Q: What is the target, and where does the binder sit?

A: It is a flavin reductase family protein. The binder, a 64-residue minibinder, covers a helix and neighboring loops, where exposed backbone and hydrophobic patches lie among charged side chains.

Q: The target sequence is: MKKKDEVSAFSYLDETIQRLSEPGLLLVSGNMKRANVMTIGWGLLGIFWSKPFFVVAVRPSRYTHKFIEKTRDFTVNVPGRGMEETVAYCGTVSGRDRDKFEERGLTMLPSRRVSSPIIEECIINYECRVAYKTIVNIEELSSSILSLCYPYGDYHTLYFGEILTVHADEKLK

The starting binder is: RREELIEALNKRYPPQHVKRFIRGMKIFMGVDLDTIDPEILEKYMKYFEEDKKPMLKILIEALQ

Predicted starting complex, target first:
């Protein structure tokens, strides 16, 4: 078990945002008996309702969407160096008929505060509970974003996840 | 040939999305964009996330 320390919600904001951009982060929802992982490339971290939040976007077509709808929690797992291929895989291949954790050697561990597992191999783990969700309202999008991001519909559900705890690799200090 | 396929994808998708998709496709299927066969793309399509299938269809169309 890799050694991680509990840290403040935004202790590693820079590292998290940089890796969200490249190669992406790993979003997990479910429980230890059954969970799914997908890659996210969009997200926001900040203060909402006087609490720290991680806002993630998930298309209804993604297999993970049904998991979050059921658990109302999720983890966001920041990949370490050398995980770029695994992150690309998790964003491309569906977990509907395959076990992406087994296929990519990802170890699920029980979370402290939520039902969704964390990924041991990742350097930072965010445990989040959904406080609010909304579906992107096309009437409120700029026409350029609508054309670029939603040419085939499948409008993202935005999950506002209250950050309950964050653990980071001891070596990140 | 690679450049034409990437250009076809970039008409609909941001470069970052295309980059991640090509990388994931290569890892899953074991083939490079330079050598990919449309019949192979059709065979593997069912394993891709649904929002990735339009990208595969663009590639299949461009290869025909």
């Amino acid at each position: 078990m890799k050694k991680k320390d509990e840290v403040s919600a935004f202790s590693y904001l820079d590292e998290t945002i940089q890796r969200l951009s490249e190669p992406g982060l790993l979003l997990v929802s479910g429980n230890m008996k059954r969970a799914n992982v997908m890659t996210i490339g969009w997200g926001l971290l900040g203060i909402f309702w006087s609490k720290p939040f991680f806002v993630v976007a998930v298309r209804p077509s993604r297999y993970t969407h049904k998991f979050i709808e059921k658990t109302r929690d999720f983890t966001v797992n920041v990949p370490g160096r050398g995980m770029e291929e695994t992150v690309a895989y998790c964003g491309t291949v569906s977990g509907r008929d395959r076990d992406k954790f087994e296929e990519r050697g990802l170890t699920m561990l029980p979370s402290r505060r939520v039902s969704s597992p964390i990924i041991e191999e990742c350097i930072i783990n965010y445990e989040c509970r959904v406080a609010y969700k909304t579906i992107v309202n096309i009437e409120e999008l700029s026409s350029s974003i609508l054309s670029l991001c939603y040419p085939y519909g499948d409008y993202h559900t935005l999950y506002f996840g209250e950050i309950l705890t964050v653990h980071a690799d001891e070596k990140l200090k | 040939r690679r450049e034409e396929l990437i250009e076809a994808l970039n008409k609909r998708y941001p470069p970052q999305h295309v980059k991640r998709f090509i990388r994931g496709m290569k890892i899953f299927m074991g083939v490079d964009l330079d050598t990919i066969d449309p019949e192979i793309l059709e065979k593997y399509m069912k394993y891709f996330e649904e929002d990735k299938k339009p990208m595969l269809k663009i590639l299949i169309e461009a290869l025909q």

How firm is the evidence?

A: All structures and binding outcomes here are computed, and would need experiments to confirm them.

Q: The first candidate combines R23Q and D51S. In the binder's second helix, R23 forms a salt bridge with the target's E22 and touches A88. In its fourth, D51 pairs with the target's R59 and R62. What happens?

A: It ranks far worse than the start, with no reliable binding pose. Losing those charge pairs may be responsible, but the two swaps cannot be judged separately.

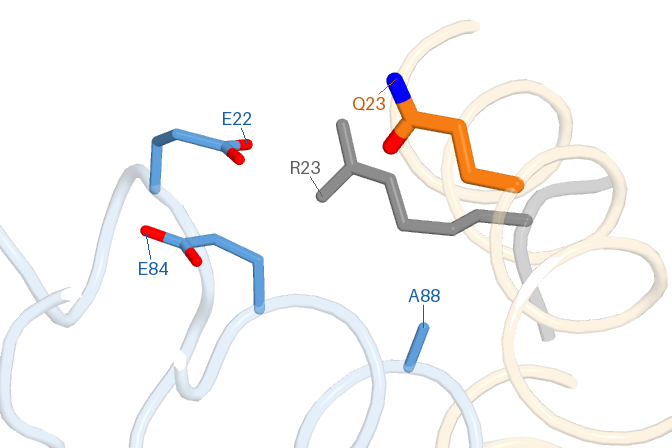
R23Q overlaid on the earlier pose near target E22, E84 and A88, with the old side chain gray, the new orange and target residues blue. These views use one predicted model apiece and draw its polar contacts as dashes; the text goes by what most predictions agree on, which may be fewer bonds.

Q: What about K52H, in the fourth helix? The lysine sits near a like charge, the target's R62.

A: It is predicted to bind more weakly. Histidine hydrogen-bonds to R62 and rests against the target's T92, so the new contacts do not explain the decline.

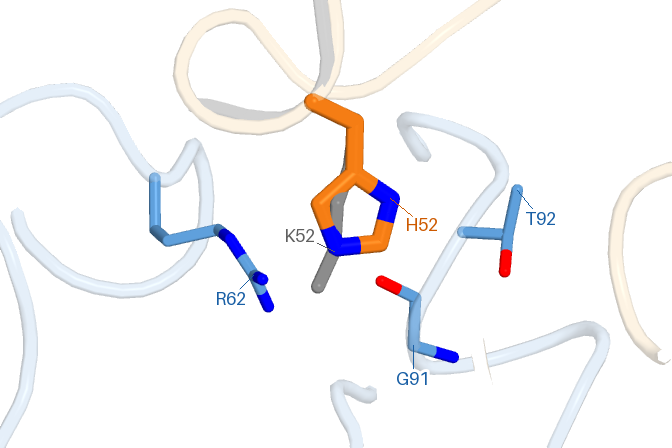
K52H beside target R62, G91 and T92.

Q: F28, in the second helix, lies against the target's Y89, V93 and R98. How does F28I fare?

A: Much worse by the score. Isoleucine reaches only V93. Its branching close to the backbone may suit this helical position and patch poorly.

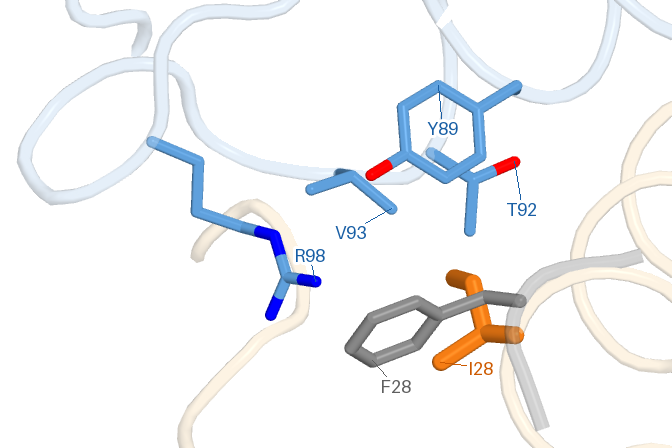
F28I with target Y89, T92, V93 and R98.

Q: And K52A, which also removes the positive charge near the target's R62?

A: It ranks about the same, so the start remains the best design so far. Alanine only grazes the target's T92. The apparent repulsion probably costs little.

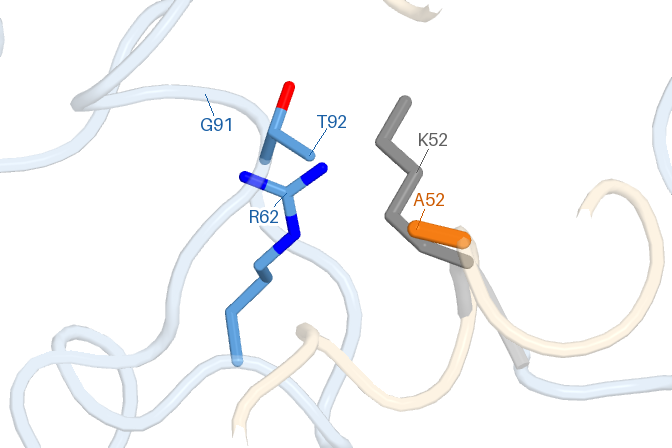
K52A near target R62, G91 and T92.

Q: P54, in the fourth helix, contacts the target's Y152. What does P54A do?

A: The swap is computed to be unfavorable. Alanine still meets Y152, but binder E49 loses the target's V93 and K100, and binder D51 loses its salt bridge to R59. Proline's rigidity may help position this stretch.

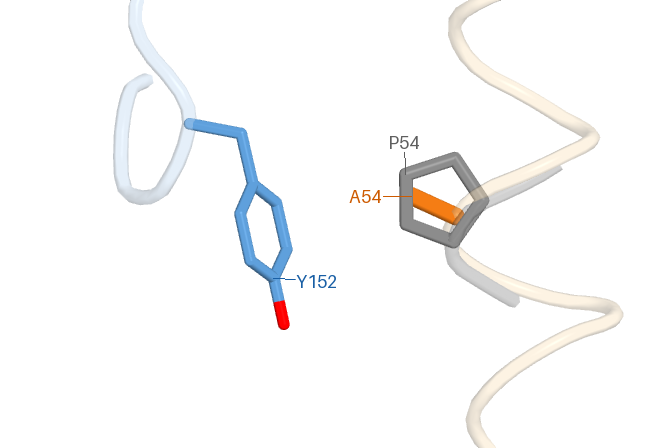
P54A next to target Y152.

Q: Loop residue E49 touches the target's R62, V93 and S94, pairs with K100, and bonds backbone to backbone with T92. What about E49M?

A: It ranks far worse, and no dependable pose emerges. Methionine has similar reach but is a poor hydrogen-bonding partner, a likely drawback in such polar surroundings.

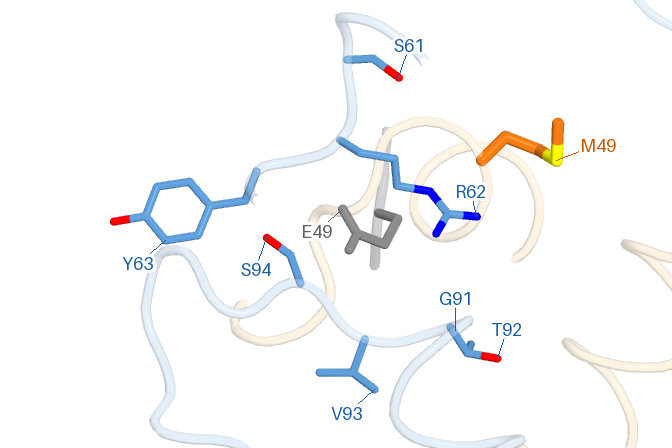
E49M overlaid on the earlier pose, among target R62, T92, V93 and S94.

Q: Consider F28L with Y47E. F28 covers the target's Y89, V93 and R98, while Y47, in the third helix, makes a backbone hydrogen bond with the target's S94.

A: This candidate is predicted to bind more tightly and becomes the best design so far. Leucine keeps Y89 and V93, while glutamate preserves the backbone bond and adds a salt bridge to R98. Either swap could account for the gain. Leucine's tolerance suggests that position 28 needs a suitable shape more than an aromatic ring.

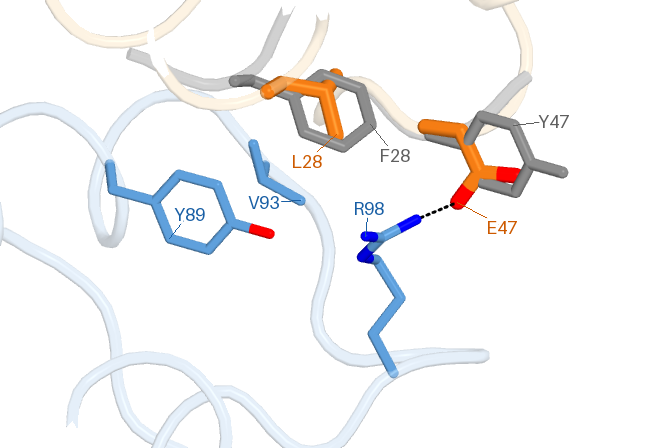
F28L and Y47E with target Y89, V93 and R98.

Q: On that design, what do R20Y and E50D do? R20, in the second helix, hydrogen-bonds to the backbone of the target's S21 and P23. E50, in the fourth, touches the target's S61.

A: The pair is inferior by the score. On the target, tyrosine hydrogen-bonds to E22 and lies against P23 and A88, while aspartate pairs with R96. These may not repay the lost contacts, though neither swap can be singled out.

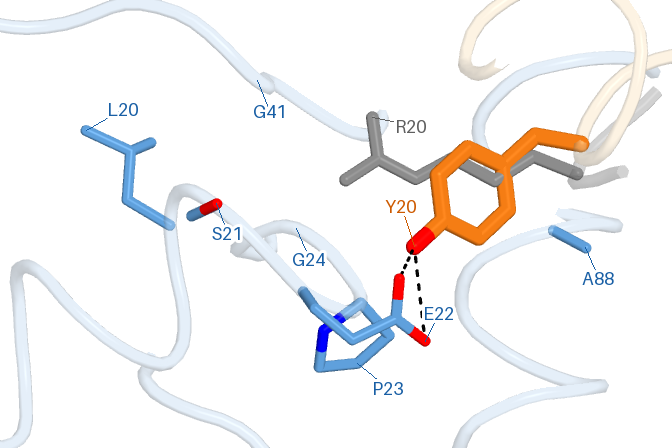
R20Y near target S21, E22, P23 and A88.

Q: The binder's F21, in the second helix, rests on the target's T92. How about F21I?

A: It is computed to be strongly unfavorable, leaving the pose uncertain. The broad ring may cover T92, or support the binder's own core, in a way isoleucine cannot.

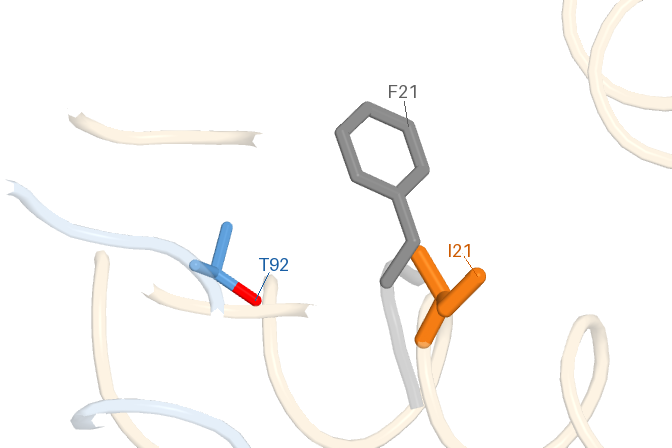
F21I overlaid on the earlier pose beside target T92.

Q: What does E49H do? The glutamate pairs with the target's K100 and contacts R62 and the T92 to S94 stretch.

A: It ranks better and is carried forward. Histidine keeps the T92 backbone bond, fits against the target's R62 and G91 through S94, and hydrogen-bonds to the backbone of C90 and V93. That close, polar fit seems to outweigh the lost K100 salt bridge. Elsewhere, binder R20 gains a salt bridge to the target's E22, while binder D51 loses one to R59 and nears the like-charged D154.

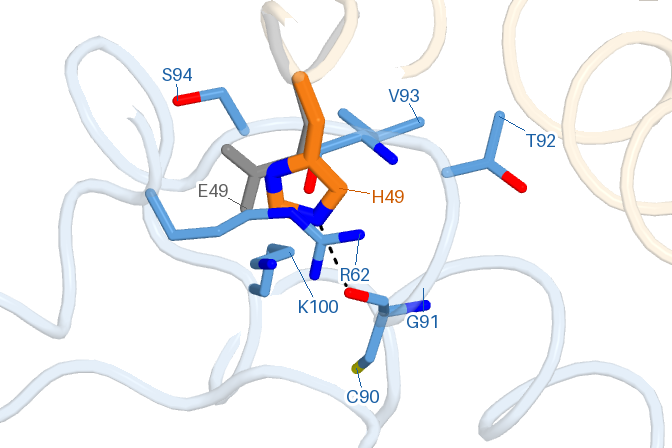
E49H among target R62, C90 through S94, and K100.

Q: In this design, binder R23 leans on the target's E85 and A88 without a salt bridge. What about R23I?

A: Tighter binding is predicted, making this the best design so far. Isoleucine touches the same two residues, plausibly offering a nonpolar surface with less flexibility to lose. Binder I27 also gains the target's R104, while binder L28 loses Y89 and binder E47 nears the like-charged D97.

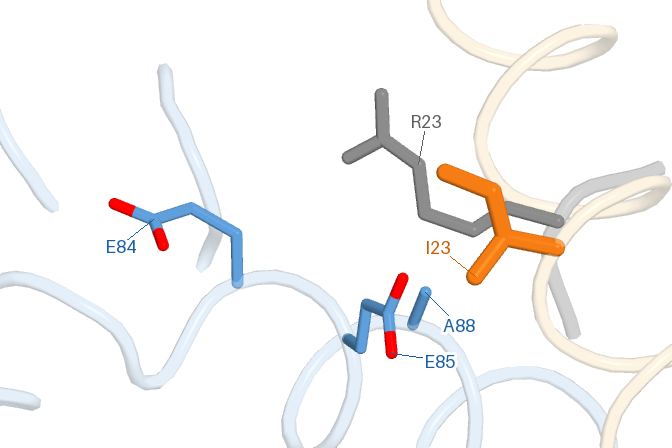
R23I beside target E84, E85 and A88.

Q: H49 lies along the target's R62 and C90 through S94. How does H49S compare?

A: It ranks worse. Serine hydrogen-bonds to R62 and the backbone of T92 and V93, but gives up the C90 bond and most of the packing. Hydrogen bonds alone apparently cannot replace the ring's bulk.

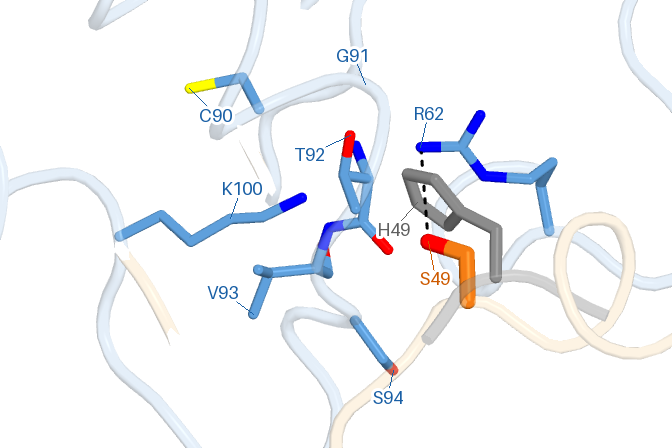
H49S among target R62, C90 through S94, and K100.

Q: Binder E47 bonds to the backbone of the target's S94, pairs with R98 and sits near D97. What comes of E47S?

A: The score is essentially unchanged, and glutamate stays. Serine keeps only the backbone bond. The attraction to R98 and repulsion from D97 may roughly cancel, or both may matter little.

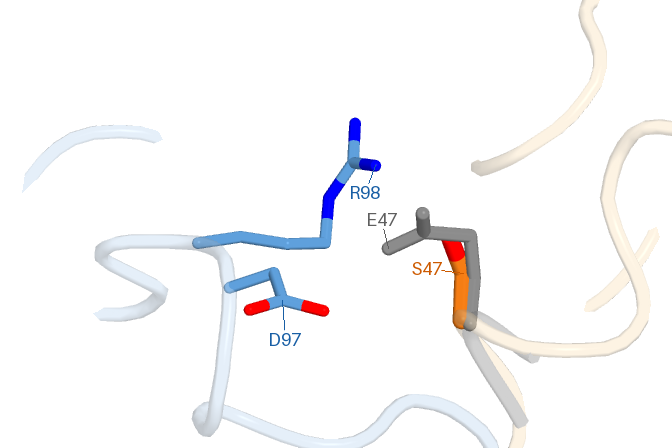
E47S near target D97 and R98.

Q: Take F48I with H49L, both in the loop. F48 contacts the target's T92, and H49 packs and hydrogen-bonds along C90 through S94.

A: This candidate is far inferior by the score, with no trustworthy pose. Leucine cannot make histidine's side-chain hydrogen bonds, and isoleucine lacks phenylalanine's flat face. Either or both could be the cause.

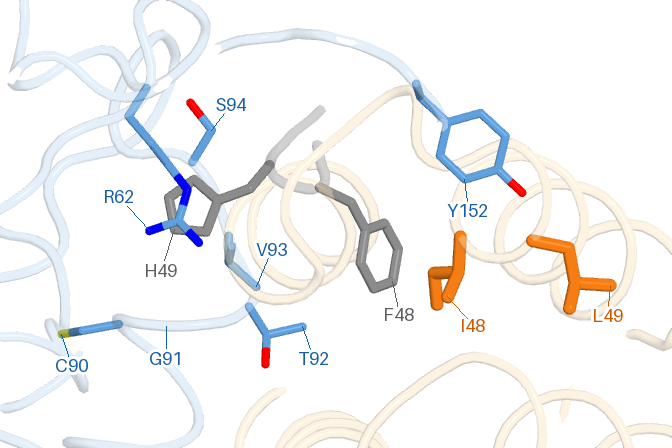
F48I and H49L overlaid on the earlier pose, near target R62, C90 through S94, and Y152.

Q: Binder D51 touches the target's R59, pairs with R62 and lies near D154. What about D51N?

A: It ranks much worse and yields no convincing pose. Asparagine is nearly the same size, so the negative charge beside the two arginines is probably what counts. This swap also suggests D51S could have sufficed to undermine the first candidate.

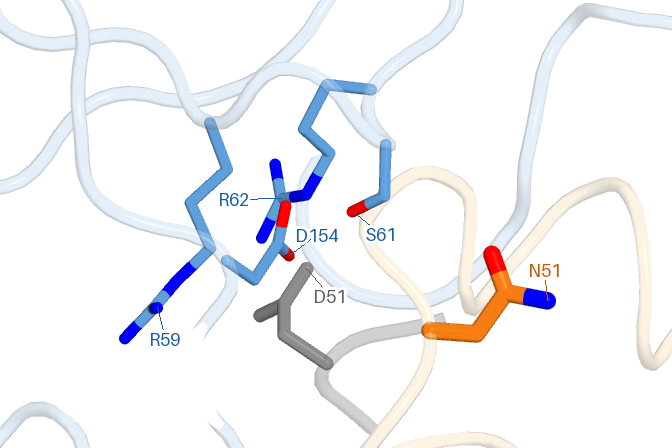
D51N overlaid on the earlier pose, near target R59, S61, R62 and D154.

Q: And F48Y, where the binder's ring rests on the target's T92?

A: It is computed to be highly unfavorable, and the binder has no well-defined placement. The added hydroxyl may lack room or a bonding partner, though the contacts do not settle this.

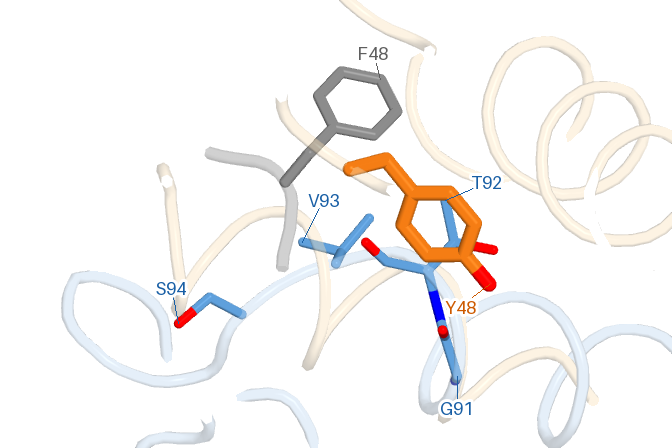
F48Y overlaid on the earlier pose, near target G91 through S94.

Q: Which design is best overall?

A: The one carrying R23I, F28L, Y47E and E49H. It ranks far better than the start, and its interface is predicted with confidence.

Its sequence is: RREELIEALNKRYPPQHVKRFIIGMKILMGVDLDTIDPEILEKYMKEFHEDKKPMLKILIEALQ

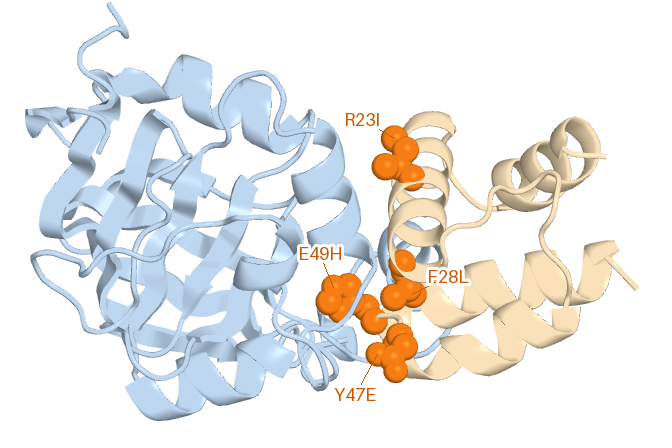
The final complex, with the target pale blue, the binder pale orange and side chains that differ from the start as orange spheres.

Q: What does this target want from a binder?

A: The predictions favor a close fit along the target's C90 to S94 stretch. Binder position 49 does best with histidine, which both packs and hydrogen-bonds. Phenylalanines at binder positions 21 and 48 rest on the target's T92, and position 47 contributes a backbone bond with some freedom in its side chain.

Around that center, they favor aspartate at 51 facing the target's R59 and R62, proline at 54 by Y152, isoleucine at 23 against E85 and A88, and leucine at 28 on V93, although leucine appears only alongside Y47E. Position 52 accepts lysine or alanine.

They disfavor neutralizing 51, isoleucine at 21 or 28, tyrosine at 48, methionine or serine at 49, histidine at 52 and alanine at 54.